The starting design is an antibody Fv directed at the plasmid stabilization system protein ParE from Cruoricaptor ignavus.

Target: MDFSWKSIIRPSAYLDIEEAADYYFAIEPKLARRFIISFHKTVEKILVNPLGYEIKFSGKIRTVLVKNFPYKIYFVVMDETVVILAVLHAKSLREKRFLDL

Starting design: VH: EVQLQQSGPELVKPGASVKMSCKASGYTFTSYIIHWNKQSHGKSLEWIGYIGSDGDNIGYNHKFKGKATLTVDKSSSTAYMDVRTLTSEDSAVYYCGRQVGSTIRYWGQGTTLTVSS VL: DVLMTQTPLSLPVSLGDQASISCRSSQTSLEDLTYLFLEWYLQKPGQSPKLLIYKASRRASGVPDRFSGSGSGTDFTLKISRVEAEDLGVYYCFQSLYEPNTFGGGTKLEIK

This is the structural model for those sequences.
Amino acid sequence: MDFSWKSIIRPSAYLDIEEAADYYFAIEPKLARRFIISFHKTVEKILVNPLGYEIKFSGKIRTVLVKNFPYKIYFVVMDETVVILAVLHAKSLREKRFLDL
Amino acid sequence: EVQLQQSGPELVKPGASVKMSCKASGYTFTSYIIHWNKQSHGKSLEWIGYIGSDGDNIGYNHKFKGKATLTVDKSSSTAYMDVRTLTSEDSAVYYCGRQVGSTIRYWGQGTTLTVSS
Amino acid sequence: DVLMTQTPLSLPVSLGDQASISCRSSQTSLEDLTYLFLEWYLQKPGQSPKLLIYKASRRASGVPDRFSGSGSGTDFTLKISRVEAEDLGVYYCFQSLYEPNTFGGGTKLEIK
């Protein structure tokens, strides 16, 4: 492998991360920090082999659980880049918007 | 409306302990986090730690672990901070603050602690 | 521990001037998400601190729109577009991403 994958987080995914971090911060500040760290580490794992994750939506959107948290990262692979589209609770009804793409 | 009423000023001798209080008023039917901060005269604020309203979810700044102890009394909606083995370096104004979301939204008026021989 | 470096330490102004206060974090890991945990507080003489800005750029309720926050990564700025007498006091930046949470050293906004 002579190249490395890069990630881009869309603005809407930053808002998702904010919402999740606020939820955990309200329970305990340490949980918000742990969530942010786990999110970062999960993205690092995606970047090792992003094509190794099964396509789940719209013929292109892949998902993975954030390690130790009930949140899924939704992403697409474009050229050499992982584009993070959303970060939603695993039971969120909001993922239905990807069925309409 | 949430208000935080802190206990009055304390003048104590070195080596003693002091326990100061922070009483929340308003509605409290949900769990919340109380933060404590220290401000020595003419200095910046220094974060001490936090405690959840149920007496769990406790975090300390390592500089204050063993020096300050945070507790709560759920029935009176009162948080406490016990500062032990007092020295002149403990002289400061101590603030409690109630967290809303990710911020310290409501602040008490401060408790002035003076440690003097 | 994360050091939050504020500059300047003292900022003398005339009423109606623009003021700009800088806050720099010593920690670079997770820097693209640090803004979510970055706040500005104002402490007027003899008063408790009060929240002005949270998430680097969002005004707290009741804060006039002459206050604005910006920044990302490790560098953050608070601006006051037209200083008024009630804006005088000490401004603190604060981060709550890393333990221990840390305040900046403060910037005293005062009249020339």
């Amino acid at each position: 492998m002579d190249f490395s994958w890069k990630s881009i987080i869309r603005p809407s995914a930053y808002l998702d991360i904010e919402e999740a971090a606020d939820y955990y911060f309200a329970i305990e500040p340490k949980l918000a920090r742990r969530f942010i760290i786990s999110f970062h580490k999960t993205v690092e794992k995606i970047l090792v082999n992003p094509l190794g994750y099964e396509i789940k939506f719209s013929g292109k959107i892949r998902t993975v659980l954030v390690k130790n948290f009930p949140y899924k990262i939704y992403f697409v692979v474009m050229d050499e880049t992982v584009v993070i589209l959303a970060v939603l609770h695993a039971k969120s009804l909001r993922e239905k918007r990807f069925l309409d793409l | 409306e949430v208000q935080l009423q802190q206990s009055g000023p304390e003048l104590v001798k070195p080596g003693a302990s002091v326990k100061m209080s922070c009483k929340a008023s308003g509605y409290t039917f949900t769990s919340y986090i109380i933060h404590w901060n220290k401000q020595s005269h003419g200095k910046s604020l220094e974060w001490i730690g936090y405690i959840g309203s149920d007496g769990d979810n406790i975090g300390y700044n390592h500089k204050f672990k063993g020096k300050a102890t945070l507790t709560v009394d759920k029935s009176s909606s009162t948080a406490y901070m016990d500062v032990r083995t007092l020295t002149s370096e403990d002289s400061a104004v101590y603030y409690c603050g109630r967290q809303v979301g990710s911020t310290i939204r409501y602040w008490g008026q401060g408790t002035t602690l003076t440690v003097s021989s | 521990d994360v050091l939050m470096t504020q500059t300047p330490l003292s900022l003398p102004v005339s009423l109606g001037d623009q003021a700009s206060i800088s806050c720099r974090s010593s920690q670079t890991s997770l820097e693209d998400l640090t803004y979510l945990f970055l706040e500005w507080y104002l402490q007027k003489p003899g008063q408790s601190p009060k929240l002005l800005i949270y998430k680097a750029s969002r005004r707290a309720s009741g804060v006039p729109d002459r206050f604005s926050g910006s920044g990302s990564g490790t560098d953050f700025t608070l601006k006051i577009s037209r200083v008024e007498a009630e804006d005088l006091g000490v401004y603190y930046c604060f981060q709550s991403l890393y333990e221990p949470n840390t305040f900046g050293g403060g910037t005293k906004l005062e009249i020339k």

All structures and outcomes here are computed predictions, plausible but untested. Each chain is numbered sequentially; H: and L: mark the binder's heavy and light chains, and unprefixed residues are the target's.

The Fv sits on a mostly helical surface. CDR-L1 covers a hydrophobic patch formed by Y14, I17, I36 and F39, while L:K55 and L:R58 meet the acidic patch of E18 and D22. Both chains gather around F25, and CDR-H2 reaches the loop at E28.

## Design 1: L:33 and L:97

Mutating L to F at both positions L:33 and L:97 increases predicted affinity. L:F33 keeps the leucine's contacts with Y14, I17, I36 and F39, while L:F97 stays on I36 and adds R33. Larger rings may fill this surface better, though neither can be credited alone. The H:Y50 hydrogen bond to E28 and the L:K55 salt bridge to E18 drop out. This becomes the running best.

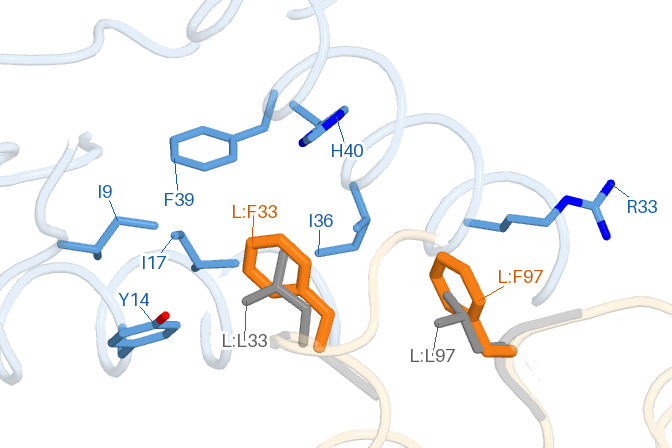
L to F at positions L:33 and L:97 near Y14, I17, R33, I36 and F39, with old side chains gray, new ones orange and target residues blue. Dashes in these pictures mark polar contacts in a single prediction; the text follows the consensus of the predictions, so the two can differ.

## Design 2: L:30 and L:33

L to S at position L:30 and F to H at position L:33 bring a large predicted loss. The serine gives up the leucine's contact with H40. The histidine hydrogen-bonds to H40 but loses F39, suggesting that a polar contact is poor compensation for hydrophobic packing here.

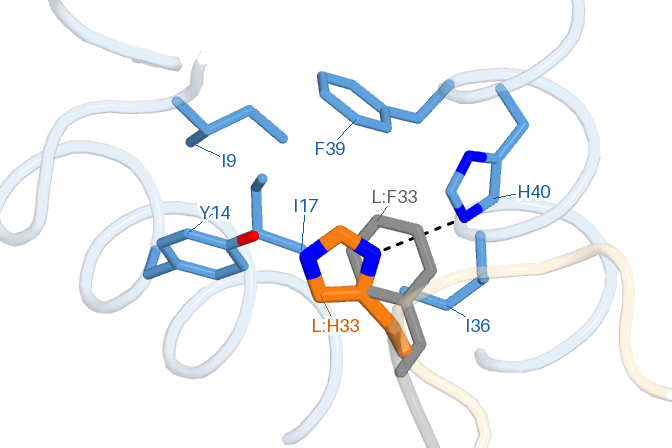
F to H at position L:33, among Y14, I17, I36, F39 and H40.

## Design 3: H:58

With I to V at position H:58, predicted affinity is essentially unchanged. A backbone hydrogen bond to K30 fades to a marginal contact, so it probably contributes little. The running best keeps isoleucine.

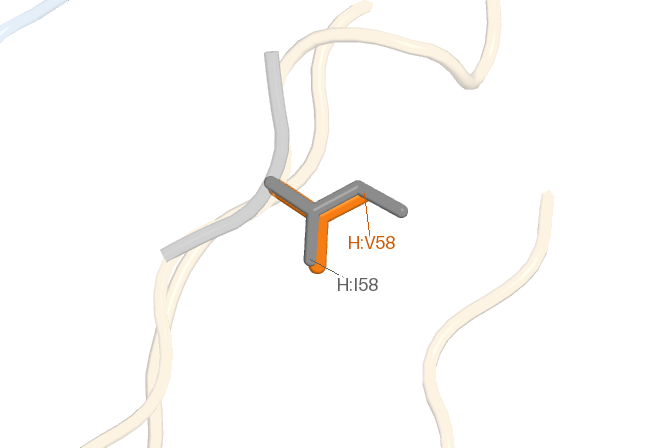
I to V at position H:58, with no target residue near enough to draw.

## Design 4: H:50 and L:33

This design combines Y to L at position H:50 with F to E at position L:33, and predicted affinity decreases sharply. H:L50 still rests on P29. L:E33 hydrogen-bonds to H40 but loses Y14 and F39. Placing a charge against the hydrophobic patch is the likely cost, although the heavy-chain mutation may contribute.

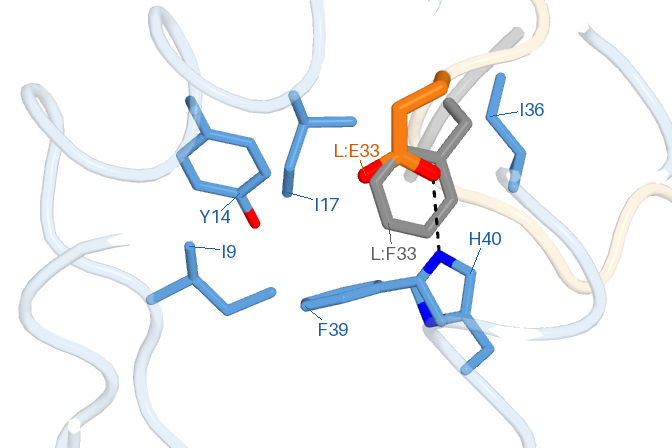
F to E at position L:33, beside Y14, I17, I36, F39 and H40.

## Design 5: H:50 and H:102

Y to N at position H:50, together with S to F at position H:102, gives a large predicted loss. The original residues lie against P29 and F25, respectively. The variant cannot be placed reliably on the target, so its contacts offer no explanation.

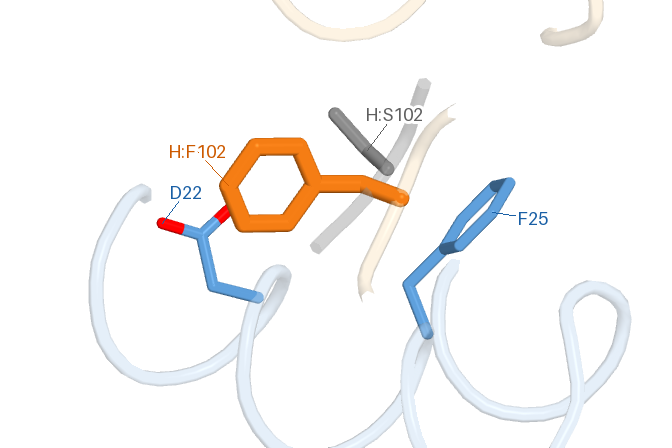
S to F at position H:102, near D22 and F25.

## Design 6: L:96 and L:99

After S to V at position L:96 and E to Y at position L:99, predicted affinity decreases. Valine meets F25 as serine does, but the tyrosine only grazes P29, K30 and R33, whereas the glutamate lies against K30. Removing a negative charge beside these basic residues may be part of the cost.

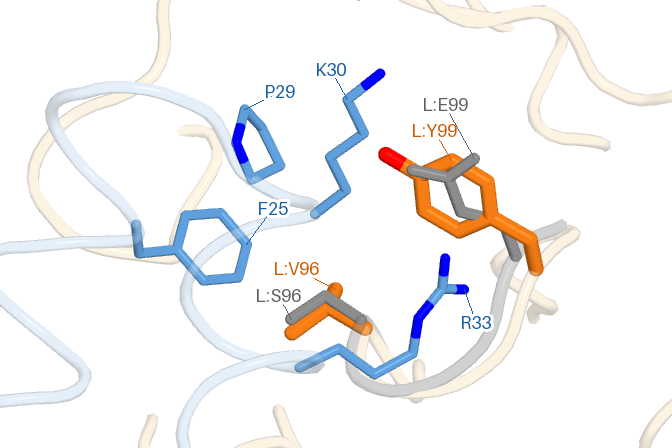
S to V at position L:96 and E to Y at position L:99, with F25, P29, K30 and R33.

## Design 7: L:36

L to K at position L:36 causes a steep predicted loss. Leucine rests against E18, but lysine finds no stable partner despite its complementary charge, and L:S96 loses F25. The position appears to need nonpolar packing more than charge.

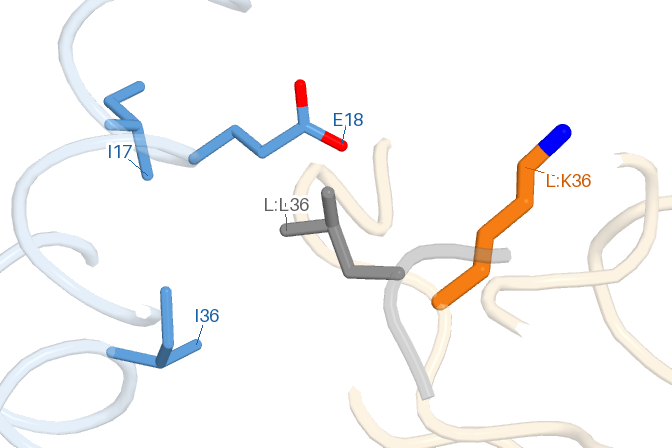
L to K at position L:36, near I17, E18 and I36.

## Design 8: H:57

N to A at position H:57 yields a predicted gain. Alanine gives up a hydrogen bond to the I27 backbone but stays against E28. H:Y50 regains its hydrogen bond to E28 and L:K55 its salt bridge to E18, while L:E99 leaves K30. The smaller side chain may let E28 settle against H:Y50. The mutation joins the running best.

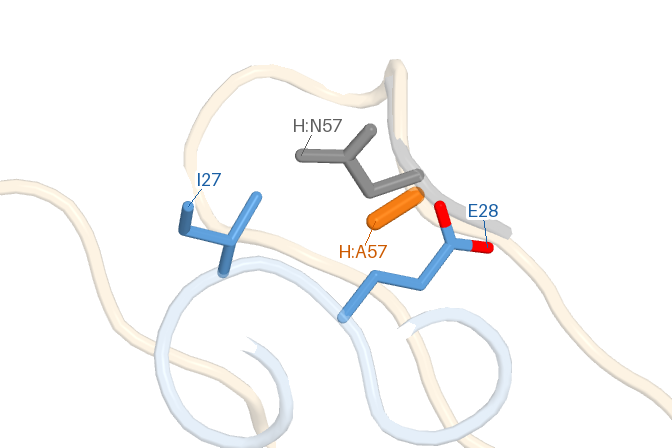
N to A at position H:57, beside I27 and E28.

## Design 9: H:101 and L:35

With G to K at position H:101 and Y to P at position L:35, predicted affinity increases. Like the glycine, H:K101 only brushes F25 and A26. Proline surrenders most of the tyrosine's contact with Y14, but Y14 now touches L:L36 and forms a backbone hydrogen bond with L:D32. Proline may favorably reshape CDR-L1, though its effect is not isolated. Both mutations are carried forward.

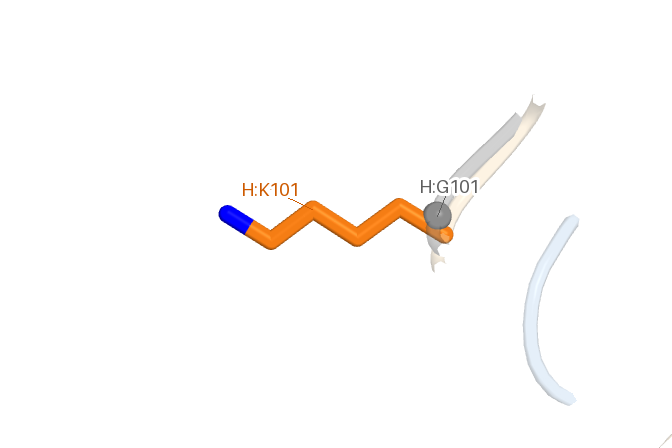
G to K at position H:101, with no target residue close enough to show.

## Design 10: L:96

S to N at position L:96 leaves predicted affinity about level. Both small polar side chains contact F25, and the running best retains serine.

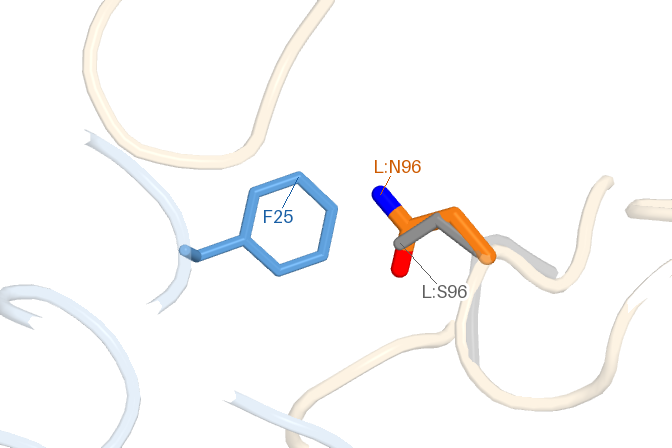
S to N at position L:96, next to F25.

## Design 11: L:30

L to F at position L:30 makes little difference to predicted affinity. The ring keeps H40 and adds I37, so an extra contact need not mean a gain. Leucine stays.

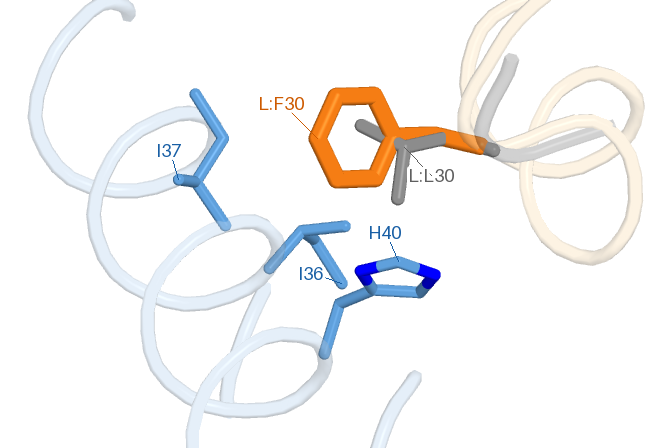
L to F at position L:30, with I36, I37 and H40.

## Design 12: L:30 and L:36

Pairing L to Y at position L:30 with L to V at position L:36 produces a predicted loss. L:30 lets go of H40, and L:36 of Y14 and E18. L:F33 also trades Y14, I17 and I36 for H40, suggesting that one or both leucines help seat its ring.

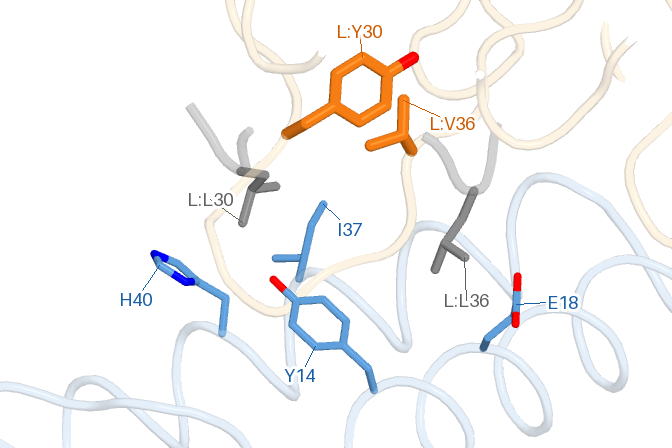
L to Y at position L:30 and L to V at position L:36, with Y14, E18, I37 and H40.

## Design 13: L:55

On mutating K to M at position L:55, predicted affinity decreases greatly. Methionine still lies against E18, but the salt bridges to E18 and D22 vanish. Because the side chains are similar in size, charge is probably what matters.

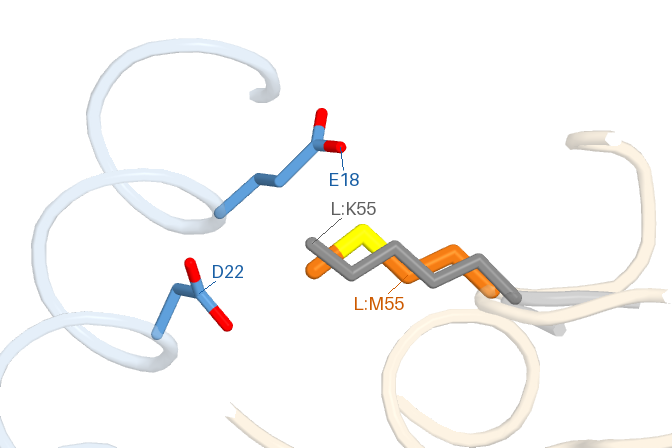
K to M at position L:55, facing E18 and D22.

## Design 14: L:55

K to Y at position L:55 leads to a large predicted loss. Tyrosine contacts E18 and hydrogen-bonds to D22, but a neutral donor apparently cannot replace a positive charge between two carboxylates.

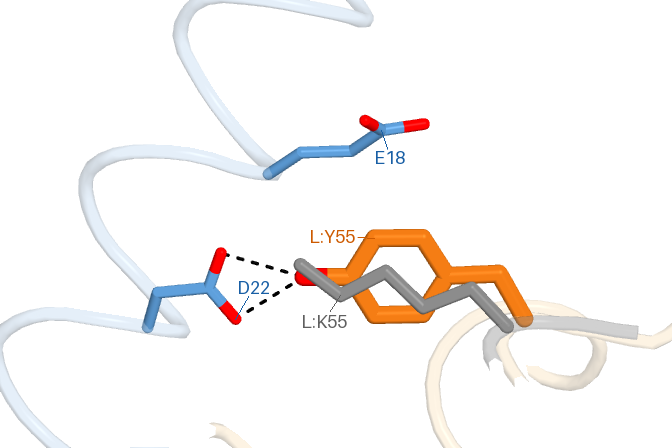
K to Y at position L:55, beside E18 and D22.

## Design 15: L:33 and L:37

F to G at position L:33 and F to L at position L:37 sharply decrease predicted affinity. In the running best, L:F33 covers I9, Y14, I17, I36 and F39, and L:F37 spans F25 and I36. The variant has no dependable modelled placement, so lost aromatic packing is only a plausible cause.

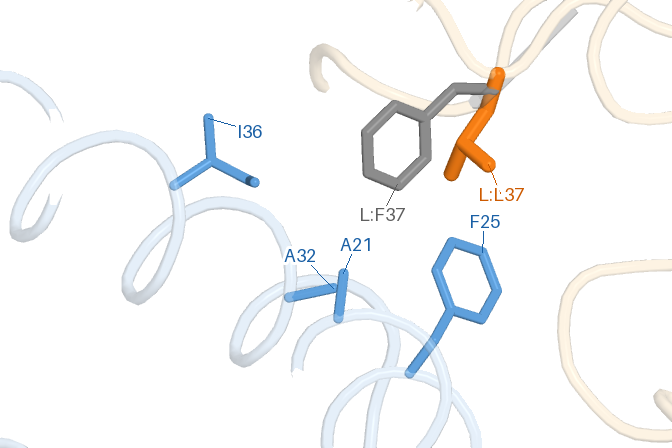
F to L at position L:37, overlaid on the running best's pose, near A21, F25, A32 and I36.

## What the target wants

Design 9 is the overall best, with a large predicted gain over the start. It carries L to F at positions L:33 and L:97, Y to P at position L:35, N to A at position H:57 and G to K at position H:101.

Final design: VH: EVQLQQSGPELVKPGASVKMSCKASGYTFTSYIIHWNKQSHGKSLEWIGYIGSDGDAIGYNHKFKGKATLTVDKSSSTAYMDVRTLTSEDSAVYYCGRQVKSTIRYWGQGTTLTVSS VL: DVLMTQTPLSLPVSLGDQASISCRSSQTSLEDFTPLFLEWYLQKPGQSPKLLIYKASRRASGVPDRFSGSGSGTDFTLKISRVEAEDLGVYYCFQSFYEPNTFGGGTKLEIK

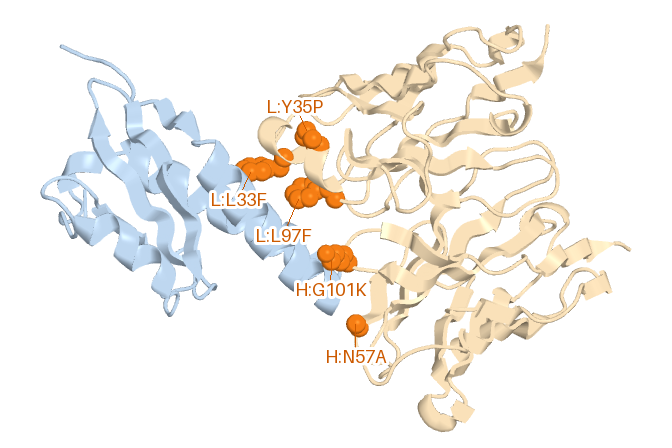
The final complex, with the target pale blue, the binder pale orange and side chains that differ from the start as orange spheres.

The predictions favor a hydrophobic CDR-L1: phenylalanine at L:33 on the patch around I17 and I36, leucine at L:36, and leucine or phenylalanine at L:30. Beside it, they favor lysine at L:55, bridging E18 and D22, with L:R58 also pairing with E18. In the best model, L:F97 reaches R33 and I36, while L:F37, L:S96, H:Q99 and H:S102 surround F25. Near E28, a small residue at H:57 is favored alongside the hydrogen-bonding H:Y50. L:P35 and H:K101 are supported only as a pair.

The predictions argue against neutralizing L:55 or placing lysine at L:36. Polar or tiny residues at L:33 and replacements of H:Y50 also look unfavorable, though these appear only alongside other mutations. Modest changes at H:58 and L:96 are tolerated without a predicted gain.